Target, an ArsR family transcriptional regulator from Haloarcula: MSEDPQSSEIYALLDDKYARAILTATDTTAKSAKELSDECDASLPTIYRRTERLIDCGLLEEQTKFEEEGHHHSVYKARLRRLTIELENNELKIDIEERPAEKMADRFTNIWGEL

Starting antibody Fv: VH: EVQLVESGGGLVQPGGSLRLSCAASGFTLSGYQMHWVRQAPGKGLEWVASIISYFGATSYADSVKGRFTISADTSKNTAYLQMNSLRAEDTAVYYCARDDSRIEPDGLIVSIKPIDYWGQGTLVTVSS VL: DIQMTQSPSSLSASVGDRVTITCRASQSIIRYLAWYQQKPGKAPKLLIYSATSLQSGVPSRFSGSRSGTDFTLTISSLQPEDFATYYCQQYRSFLLTFGQGTKVEIK

Co-folded model of the target and the binder:
């Protein structure tokens, strides 16, 4: 029996202290790589290597934050809500339940409608 | 229901100008990223320009830089493509499109999403 | 700019065949890749986003996969309505780029 390559990567990420720290730090608030570097006491390259892997597995979402004068940078927010591992038919199965997308139209409608 | 309706296409001579409009309904245009994508007859899709009107952020393909200008009038919920110095190779069906890159009102944050809604296109023909 | 190299440019297949279309990015785009279907005279339709995620309302015979910068769209059992041109598109960069397209013809 061999594991699916994506399943193996998910196990590796959940075993990684920086990947777990990034997920917990971005549970409710999107954060930049610099903010994560400071909070996780890790170098920027260390943060980028984990964020890319986490995004690739669907555990983390990358977003763009805009600043004054049109400058922008990436911020990251956890998408993991629940991970279920089942042993069935001589196979470990991983199911990732991601957070539901927020209803952005409802949020924008409420704000814009009140203007 | 999300709808995008392009207009303003037609026949124009080389070196001429044309302005395309994209009337949006079912959503507030300023909350999303808008695109123009073109397709020459019998050819593939080519991205042309994008705008996030809330931030005034625009992007252009190299093939149109300096000749085309994307803009939006949020009071009319309409995006525009001003096309100047038109060439024969600009002949194409021009699609207006939206992605789901919604703007977070609280944090100036835009999600990274694919194009998910397209208009039906408007034909621009550049010919003598 | 990120270039998307799509192959083949066209293919012929019979109803029921497994069809694969490939797309290669010139640099890492993580999983920010979409697949579109376009039928003649119509606007493109989103099939797959985030490299592997099936858009709502798209039949389960369509699937996407990724290996590094190589991406694949698979139709597990080709149906007559799948005659169309297919495009990959990266959205990692604000400078969006499409592959050249693959025309799928029914034999």
């Amino acid at each position: 029996m061999s594991e699916d390559p994506q399943s193996s990567e998910i196990y590796a990420l959940l075993d990684d202290k920086y990947a777990r720290a990034i997920l917990t730090a971005t549970d409710t608030t999107a954060k930049s790589a610099k903010e994560l570097s400071d909070e996780c006491d890790a170098s920027l390259p260390t943060i980028y290597r984990r964020t890319e892997r986490l995004i690739d597995c669907g555990l983390l979402e990358e977003q763009t934050k805009f600043e004054e004068e049109g400058h922008h940078h990436s911020v990251y927010k956890a998408r993991l809500r629940r991970l279920t591992i089942e042993l069935e038919n001589n196979e470990l199965k991983i199911d990732i339940e991601e957070r539901p997308a927020e209803k952005m139209a409802d949020r924008f409608t409420n704000i814009w409608g009140e203007l | 229901e999300v709808q995008l309706v392009e207009s303003g296409g037609g026949l124009v001579q080389p070196g001429g100008s044309l302005r395309l409009s994209c009337a949006a309904s079912g959503f507030t245009l300023s909350g999303y990223q808008m695109h123009w994508v073109r397709q020459a007859p019998g050819k593939g899709l080519e991205w042309v320009a994008s705008i996030i009107s809330y931030f005034g952020a625009t992007s252009y393909a190299d093939s149109v830089k300096g000749r085309f200008t994307i803009s939006a009038d949020t009071s009319k919920n309409t995006a525009y493509l001003q096309m100047n110095s038109l060439r024969a190779e600009d002949t194409a069906v021009y699609y207006c499109a939206r992605d789901d890159s919604r703007i977070e009102p609280d944090g100036l944050i835009v999600s990274i999403k694919p194009i998910d809604y397209w208009g039906q296109g408007t034909l621009v023909t550049v010919s003598s | 700019d990120i270039q998307m190299t799509q192959s083949p440019s066209s293919l012929s297949a019979s109803v029921g065949d497994r069809v694969t279309i490939t797309c290669r990015a010139s640099q890492s785009i993580i999983r920010y890749l979409a697949w579109y279907q376009q039928k003649p005279g119509k606007a493109p339709k989103l099939l797959i986003y985030s490299a592997t995620s099936l858009q709502s309302g798209v039949p389960s015979r369509f699937s996407g996969s990724r290996s590094g910068t190589d991406f694949t769209l698979t139709i597990s059992s080709l149906q007559p309505e799948d005659f169309a041109t297919y495009y990959c598109q990266q959205y990692r960069s604000f400078l969006l780029t499409f592959g050249q397209g693959t025309k799928v013809e029914i034999k």

The site spans a target strand from Glu62 to Phe66, an acidic helix bearing Glu52, Ile55 and Asp56, and a second helix around Met104 and Phe108. Heavy CDR3 pairs with the strand, while light CDR1 meets the acidic helix. Binder residues are labelled heavy or light, and numbering is sequential along each chain. All structures and outcomes here are computed predictions, with no experiment to confirm them.

## Variant 1

Problem: Light Arg31 rests against target Asp56 and hydrogen-bonds to the Ile55 backbone. Say we engineer in light Arg31Glu. Gain, loss, or no real change in predicted binding?

Solution: A predicted loss, with no reliable pose. Placing a carboxylate beside Asp56 probably causes repulsion.

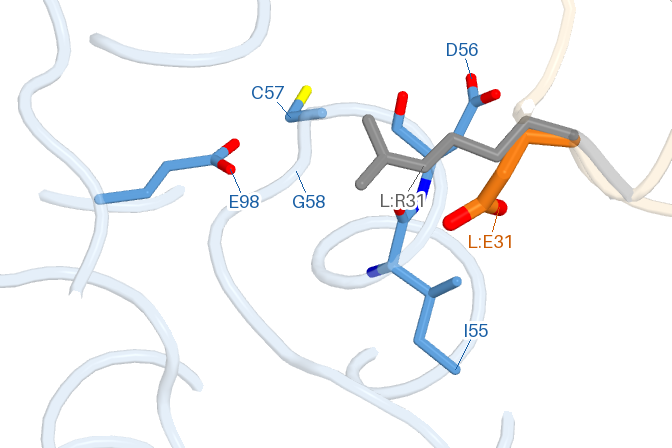
Light Arg31Glu near target Ile55 and Asp56, overlaid on the earlier pose, with the old side chain gray, the new one orange and target residues blue. Throughout, dashed lines are the polar contacts of just the one model drawn; only those that persist from model to model count as bonds in the text.

## Variant 2

Problem: Heavy Ile103 grazes target Phe108, and light Arg92 forms a salt bridge with target Glu62. Can we order heavy Ile103Val with light Arg92Ile without expecting to lose binding?

Solution: No, predicted binding drops sharply, and the pose is uncertain. The missing salt bridge is the likelier cause, though this pair cannot separate the two effects.

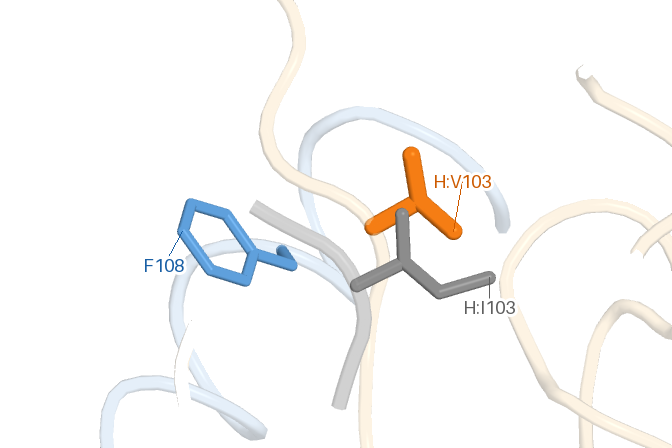
Heavy Ile103Val beside target Phe108.

## Variant 3

Problem: Light Tyr32 lies against target Glu62 and hydrogen-bonds to it. Is light Tyr32Thr bad news for predicted binding?

Solution: Yes, predicted binding suffers, and no dependable pose emerges. Threonine keeps a hydroxyl but is probably too short to reach Glu62.

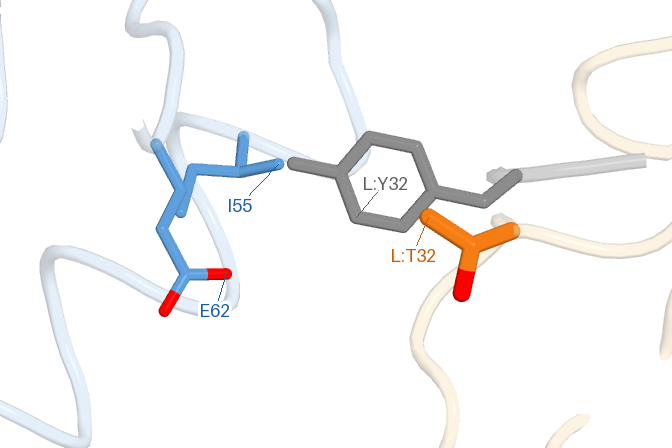
Light Tyr32Thr with target Ile55 and Glu62.

## Variant 4

Problem: Heavy Pro105 touches target Ile111, while light Tyr32 bonds to target Glu62. Does heavy Pro105Val with light Tyr32Asn impair modelled binding?

Solution: Yes, modelled binding is impaired, and the contacts are unresolved. Asparagine may fall short as threonine does, and losing proline may also loosen the heavy loop.

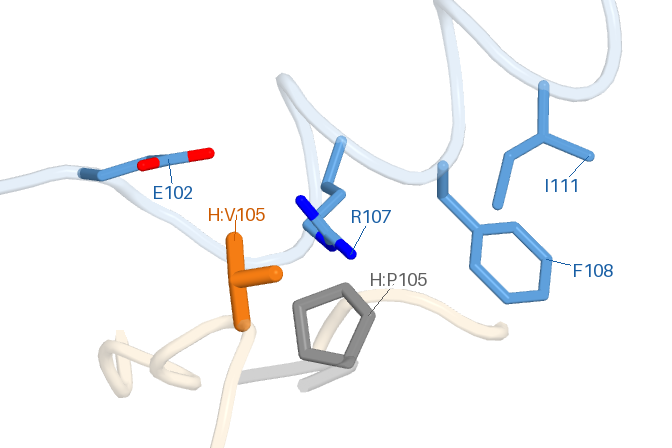
Heavy Pro105Val near target Arg107, Phe108 and Ile111.

## Variant 5

Problem: Heavy Gly31 brushes target Phe108, and heavy Phe55 leans on target Phe66. Is predicted binding gained or reduced with heavy Gly31Leu and Phe55Gln?

Solution: Neither; the prediction is about the same. Heavy Leu31 reaches target Ala105 and Phe108, and heavy Gln55 still meets Phe66, but heavy Tyr54 leaves target Trp112. Gains and losses may cancel. The starting sequence remains the working design.

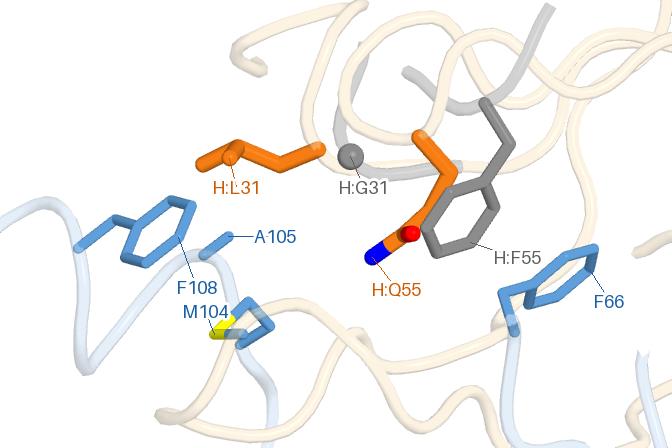
Heavy Gly31Leu and Phe55Gln with target Phe66, Ala105 and Phe108.

## Variant 6

Problem: Heavy Val110 pairs backbones with target Thr64 and touches Phe66, while light Arg92 bridges to target Glu62. Say we introduce heavy Val110Ile and light Arg92Gln. Gain, loss, or no real change in computed binding?

Solution: A large computed loss, without a trustworthy pose. Neutral glutamine cannot form the salt bridge, and the bulkier isoleucine may crowd the strand.

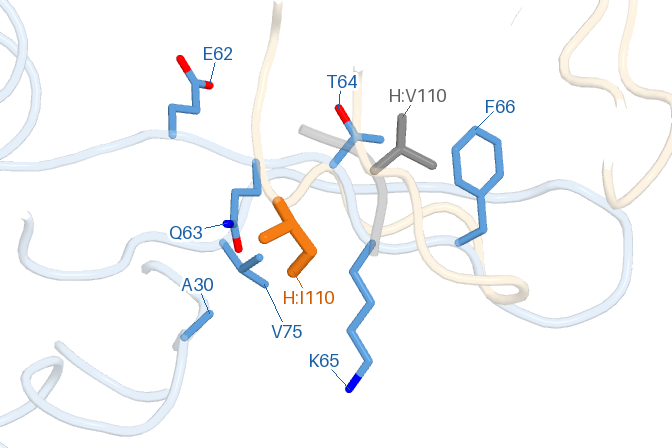
Heavy Val110Ile overlaid on the earlier pose, near target Thr64 and Phe66.

## Variant 7

Problem: Light Arg92 pairs its charge with target Glu62. Can we order light Arg92Leu alone and expect to keep binding?

Solution: No, binding is predicted to drop, and the placement is uncertain. This mutation isolates the position, suggesting that a hydrophobic side chain cannot stand in for the positive charge.

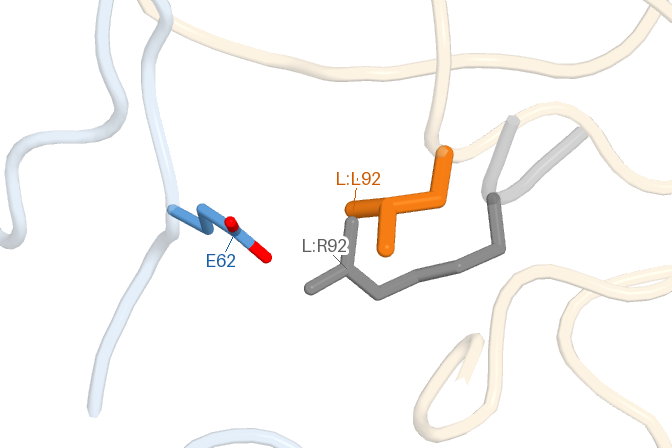
Light Arg92Leu beside target Glu62.

## Variant 8

Problem: Heavy Glu104 touches target Met104 and forms a salt bridge with target Arg107. Is heavy Glu104Asp bad news for predicted binding?

Solution: No, the prediction is neutral. Aspartate keeps both contacts, so a shorter acid apparently suffices. The mutation is not carried forward.

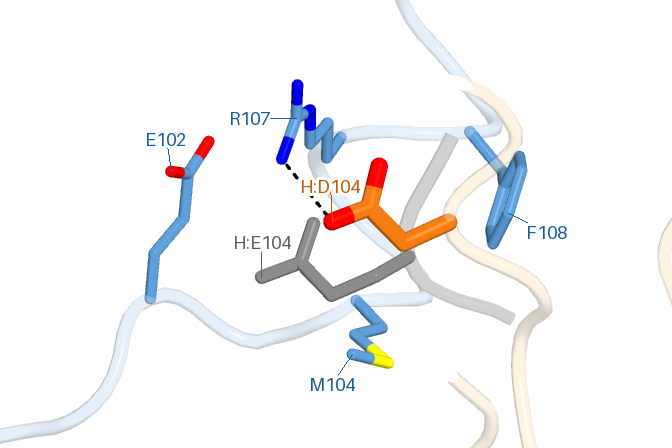
Heavy Glu104Asp with target Met104 and Arg107.

## Variant 9

Problem: Light Tyr32 offers target Glu62 both packing and a hydrogen bond. Does light Tyr32Arg impair predicted binding?

Solution: No, predicted binding is left about intact. Arginine lies along Glu62, forms a salt bridge with it and bonds to its backbone. The pose shifts, changing how heavy CDR3 pairs with the strand. Arginine's reach may explain why it is tolerated where threonine is not. The working design keeps tyrosine.

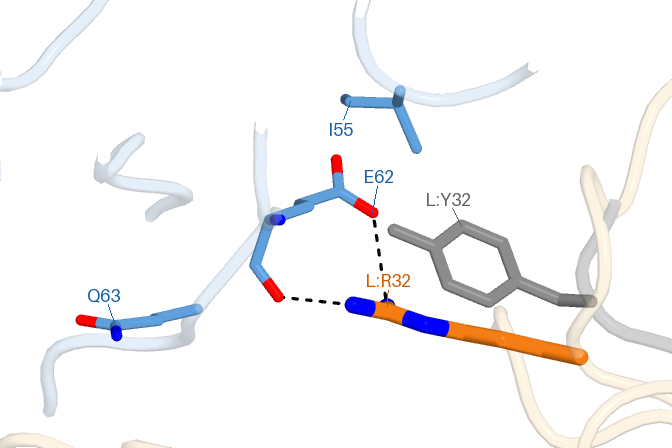
Light Tyr32Arg with target Ile55, Glu62 and Gln63.

## Variant 10

Problem: Heavy Ile112 sits against target Glu62 and Gln63. Is modelled binding gained or reduced with heavy Ile112Lys?

Solution: Gained, by prediction, and this becomes the working design. Lysine stays against Glu62 and adds a hydrogen bond to target Thr64. Light Arg31 and Tyr32 now pack against target Ile55, and the tyrosine's hydrogen bond moves to the Glu62 backbone. A polar residue plausibly suits these polar surroundings better than isoleucine.

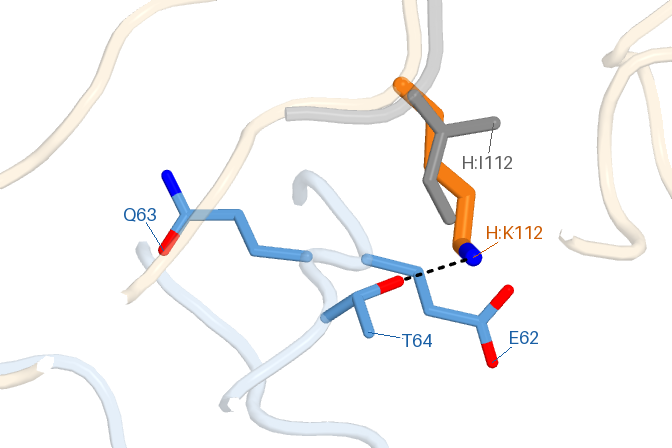
Heavy Ile112Lys with target Glu62, Gln63 and Thr64.

## Variant 11

Problem: Light Tyr32 now touches target Ile55 and Glu62 and bonds to the latter's backbone. Say we engineer in light Tyr32Val. Gain, loss, or no real change in predicted binding?

Solution: A predicted loss. Valine makes no lasting contact, and light Arg31 loses its packing against Ile55, although heavy Ser111 gains a hydrogen bond to target Glu61. Again, a short side chain seems unable to span the gap.

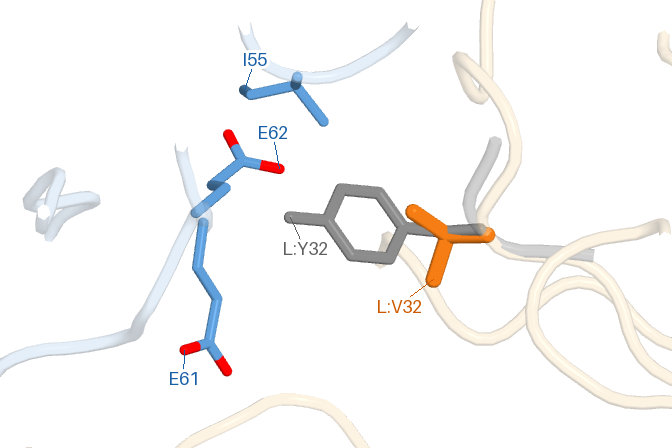
Light Tyr32Val with target Ile55, Glu61 and Glu62.

## Variant 12

Problem: Heavy Glu104 now only skims target Gln63 and Arg107, while heavy Val110 holds the target's Thr64 backbone and Phe66. Can we order heavy Glu104Gly with Val110Ser without expecting weaker binding?

Solution: No, predicted binding falls. Both new residues make only glancing contact. The pose shifts, with heavy Ile109 taking over at Thr64 and Phe66. Lost hydrophobic packing or a floppier loop could be responsible.

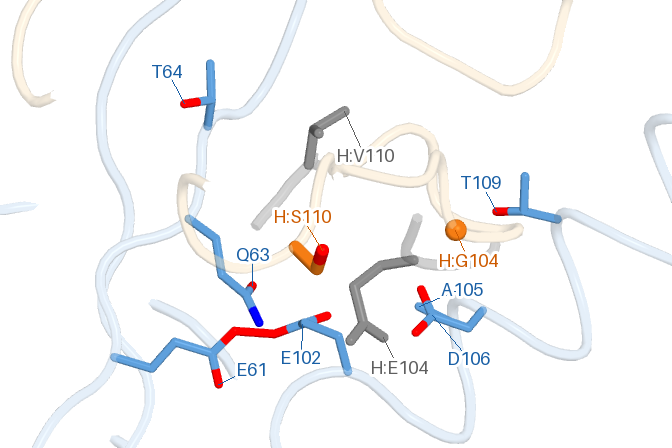
Heavy Val110Ser and Glu104Gly with target Glu61, Gln63, Thr64 and Ala105.

## Variant 13

Problem: Heavy Lys112 touches target Glu62 and hydrogen-bonds to Thr64. Is heavy Lys112Asp bad news for predicted binding?

Solution: No, good news: predicted binding rises, and aspartate enters the working design. It has no stable target contact itself, but the pose shifts. Heavy Thr28 and Ser30 meet target Phe108, and heavy Tyr54 meets target Met104, while heavy Leu108 loses its backbone bond to target Phe66. The benefit may come from this new seating, though the contacts do not explain why aspartate brings it about.

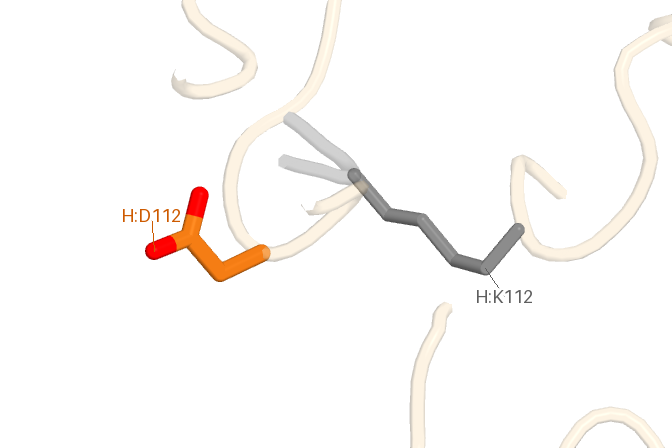
Heavy Lys112Asp, with the old binder overlaid on the new pose and no target residue near enough to draw.

## Variant 14

Problem: Heavy Leu108 now lies against target Gln63 and Lys65, and light Phe94 against target His72. Does heavy Leu108Gly with light Phe94Pro impair computed binding?

Solution: No, computed binding improves, and both mutations join the working design. Light Pro94 contacts target Thr64, Phe66 and His72. Heavy Gly108 hardly meets the strand, but heavy Asp106 gains a salt bridge to Lys65. Proline may fit more snugly and glycine may let its loop turn, but neither can be credited alone.

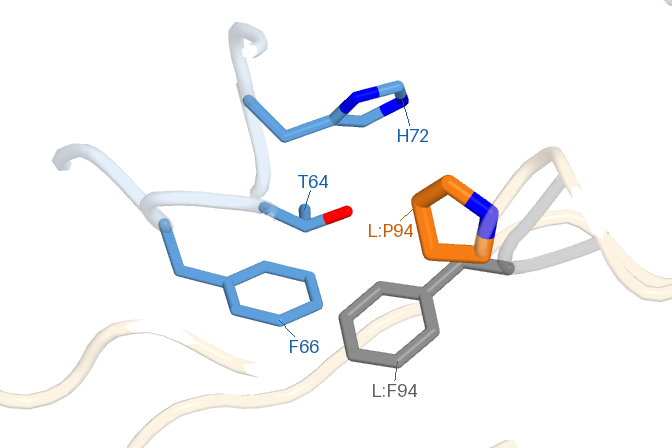
Light Phe94Pro with target Thr64, Phe66 and His72.

## Variant 15

Problem: Heavy Ile109 pairs backbones with target Thr64 and touches Phe66, while heavy Asp112 has no regular target partner. Is predicted binding gained or reduced with heavy Ile109Val and Asp112Lys?

Solution: Predicted binding is reduced. The lysine bridges to target Glu62 and bonds to Thr64, and the valine meets target Gln63, Lys65 and Val75. Backbone pairing passes to heavy Gly108 and Val110, while heavy Asp106 loses its salt bridge and heavy Ile103 its backbone bond to target Met104. The loop appears to slip back to its earlier alignment, at a cost the new contacts do not repay.

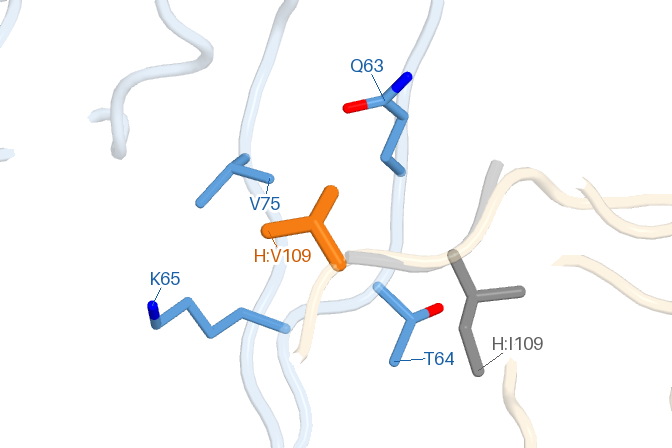
Heavy Ile109Val near target Gln63, Lys65 and Val75, with the old binder overlaid on the new pose.

## Variant 16

Problem: Light Arg31 now holds target Asp56 by a salt bridge and a bond to its backbone, and light Pro94 touches target Thr64, Phe66 and His72. Say we introduce light Arg31Asn and Pro94Ala. Gain, loss, or no real change in modelled binding?

Solution: A modelled loss. Asparagine finds no consistent partner, and alanine keeps only His72. Either the lost charge or the reduced packing could account for it.

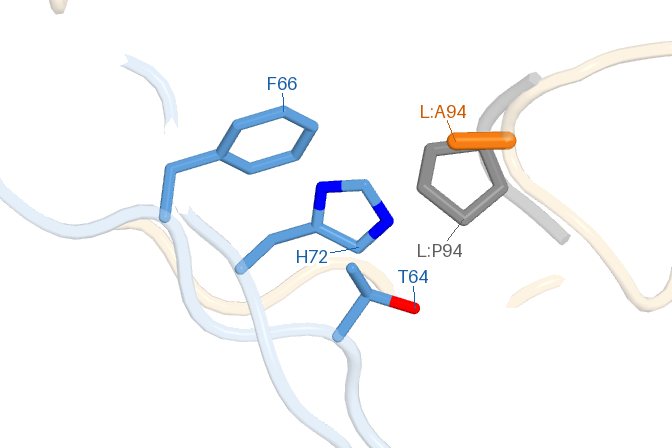
Light Pro94Ala with target Thr64, Phe66 and His72.

## Variant 17

Problem: Heavy Ile52 rests on target Phe66, and light Ile30 nestles among target Glu52, Ile55 and Asp56. Can we order heavy Ile52Ser with light Ile30Lys and expect to keep binding?

Solution: No, predicted binding drops steeply, leaving no reliable pose. Although lysine might seem suited to an acidic helix, both mutations replace hydrophobic side chains at the interface, which probably outweighs any attraction. Their separate shares are unknown.

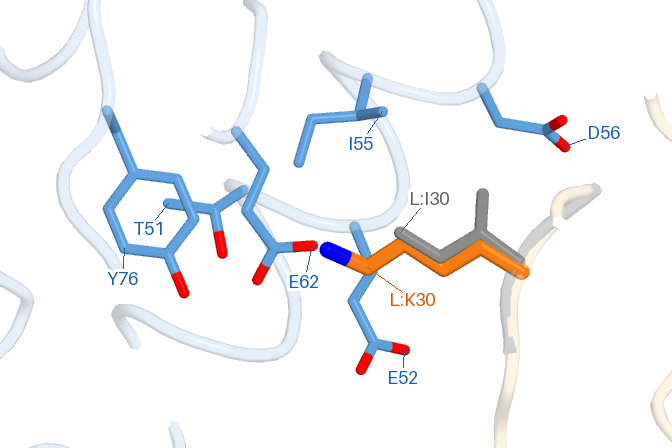
Light Ile30Lys overlaid on the earlier pose, near target Glu52, Ile55 and Asp56.

## What the target wants

The best design is variant 14, carrying heavy Leu108Gly, heavy Ile112Asp and light Phe94Pro. It has a confidently modelled interface and is predicted to bind far better than the start.

Final sequence: VH: EVQLVESGGGLVQPGGSLRLSCAASGFTLSGYQMHWVRQAPGKGLEWVASIISYFGATSYADSVKGRFTISADTSKNTAYLQMNSLRAEDTAVYYCARDDSRIEPDGGIVSDKPIDYWGQGTLVTVSS VL: DIQMTQSPSSLSASVGDRVTITCRASQSIIRYLAWYQQKPGKAPKLLIYSATSLQSGVPSRFSGSRSGTDFTLTISSLQPEDFATYYCQQYRSPLLTFGQGTKVEIK

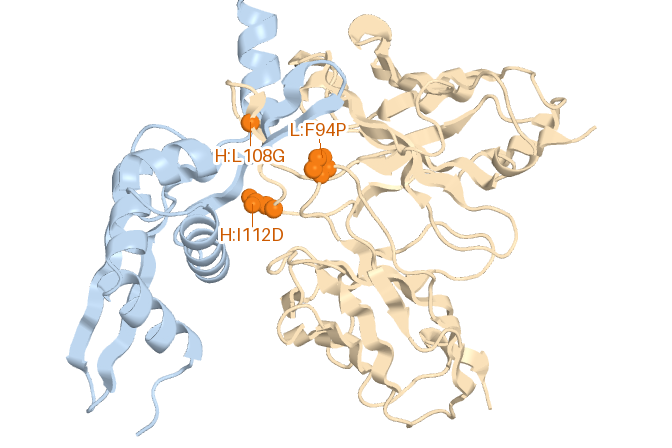
The final complex, with the target pale blue, the binder pale orange and side chains that differ from the start as orange spheres.

The predictions favor positive charge facing the target's acids: light Arg92 at Glu52 and Glu62, and light Arg31 at Asp56, alongside the untested light Arg66. Light position 32 prefers a long side chain, tyrosine or arginine, in the earlier poses, although it is not among the final design's main contacts.

Along the target strand, the favored arrangement pairs the backbone of heavy Ile109 with Thr64, surrounds Phe66 with nonpolar heavy Ile52, heavy Ile109 and light Pro94, and offers acidic heavy Asp106 to Lys65. Heavy Thr28, Ser30, Tyr54 and Ile103 cover the target's Met104 and Phe108 patch. At heavy 112, aspartate outranks lysine, which outranks isoleucine, with aspartate apparently acting through the pose. Heavy Gly108 and light Pro94 are supported as a pair.

The predictions argue against an acid at light 31, an uncharged residue at light 92, a short side chain at light 32, and making heavy 52 and light 30 polar together.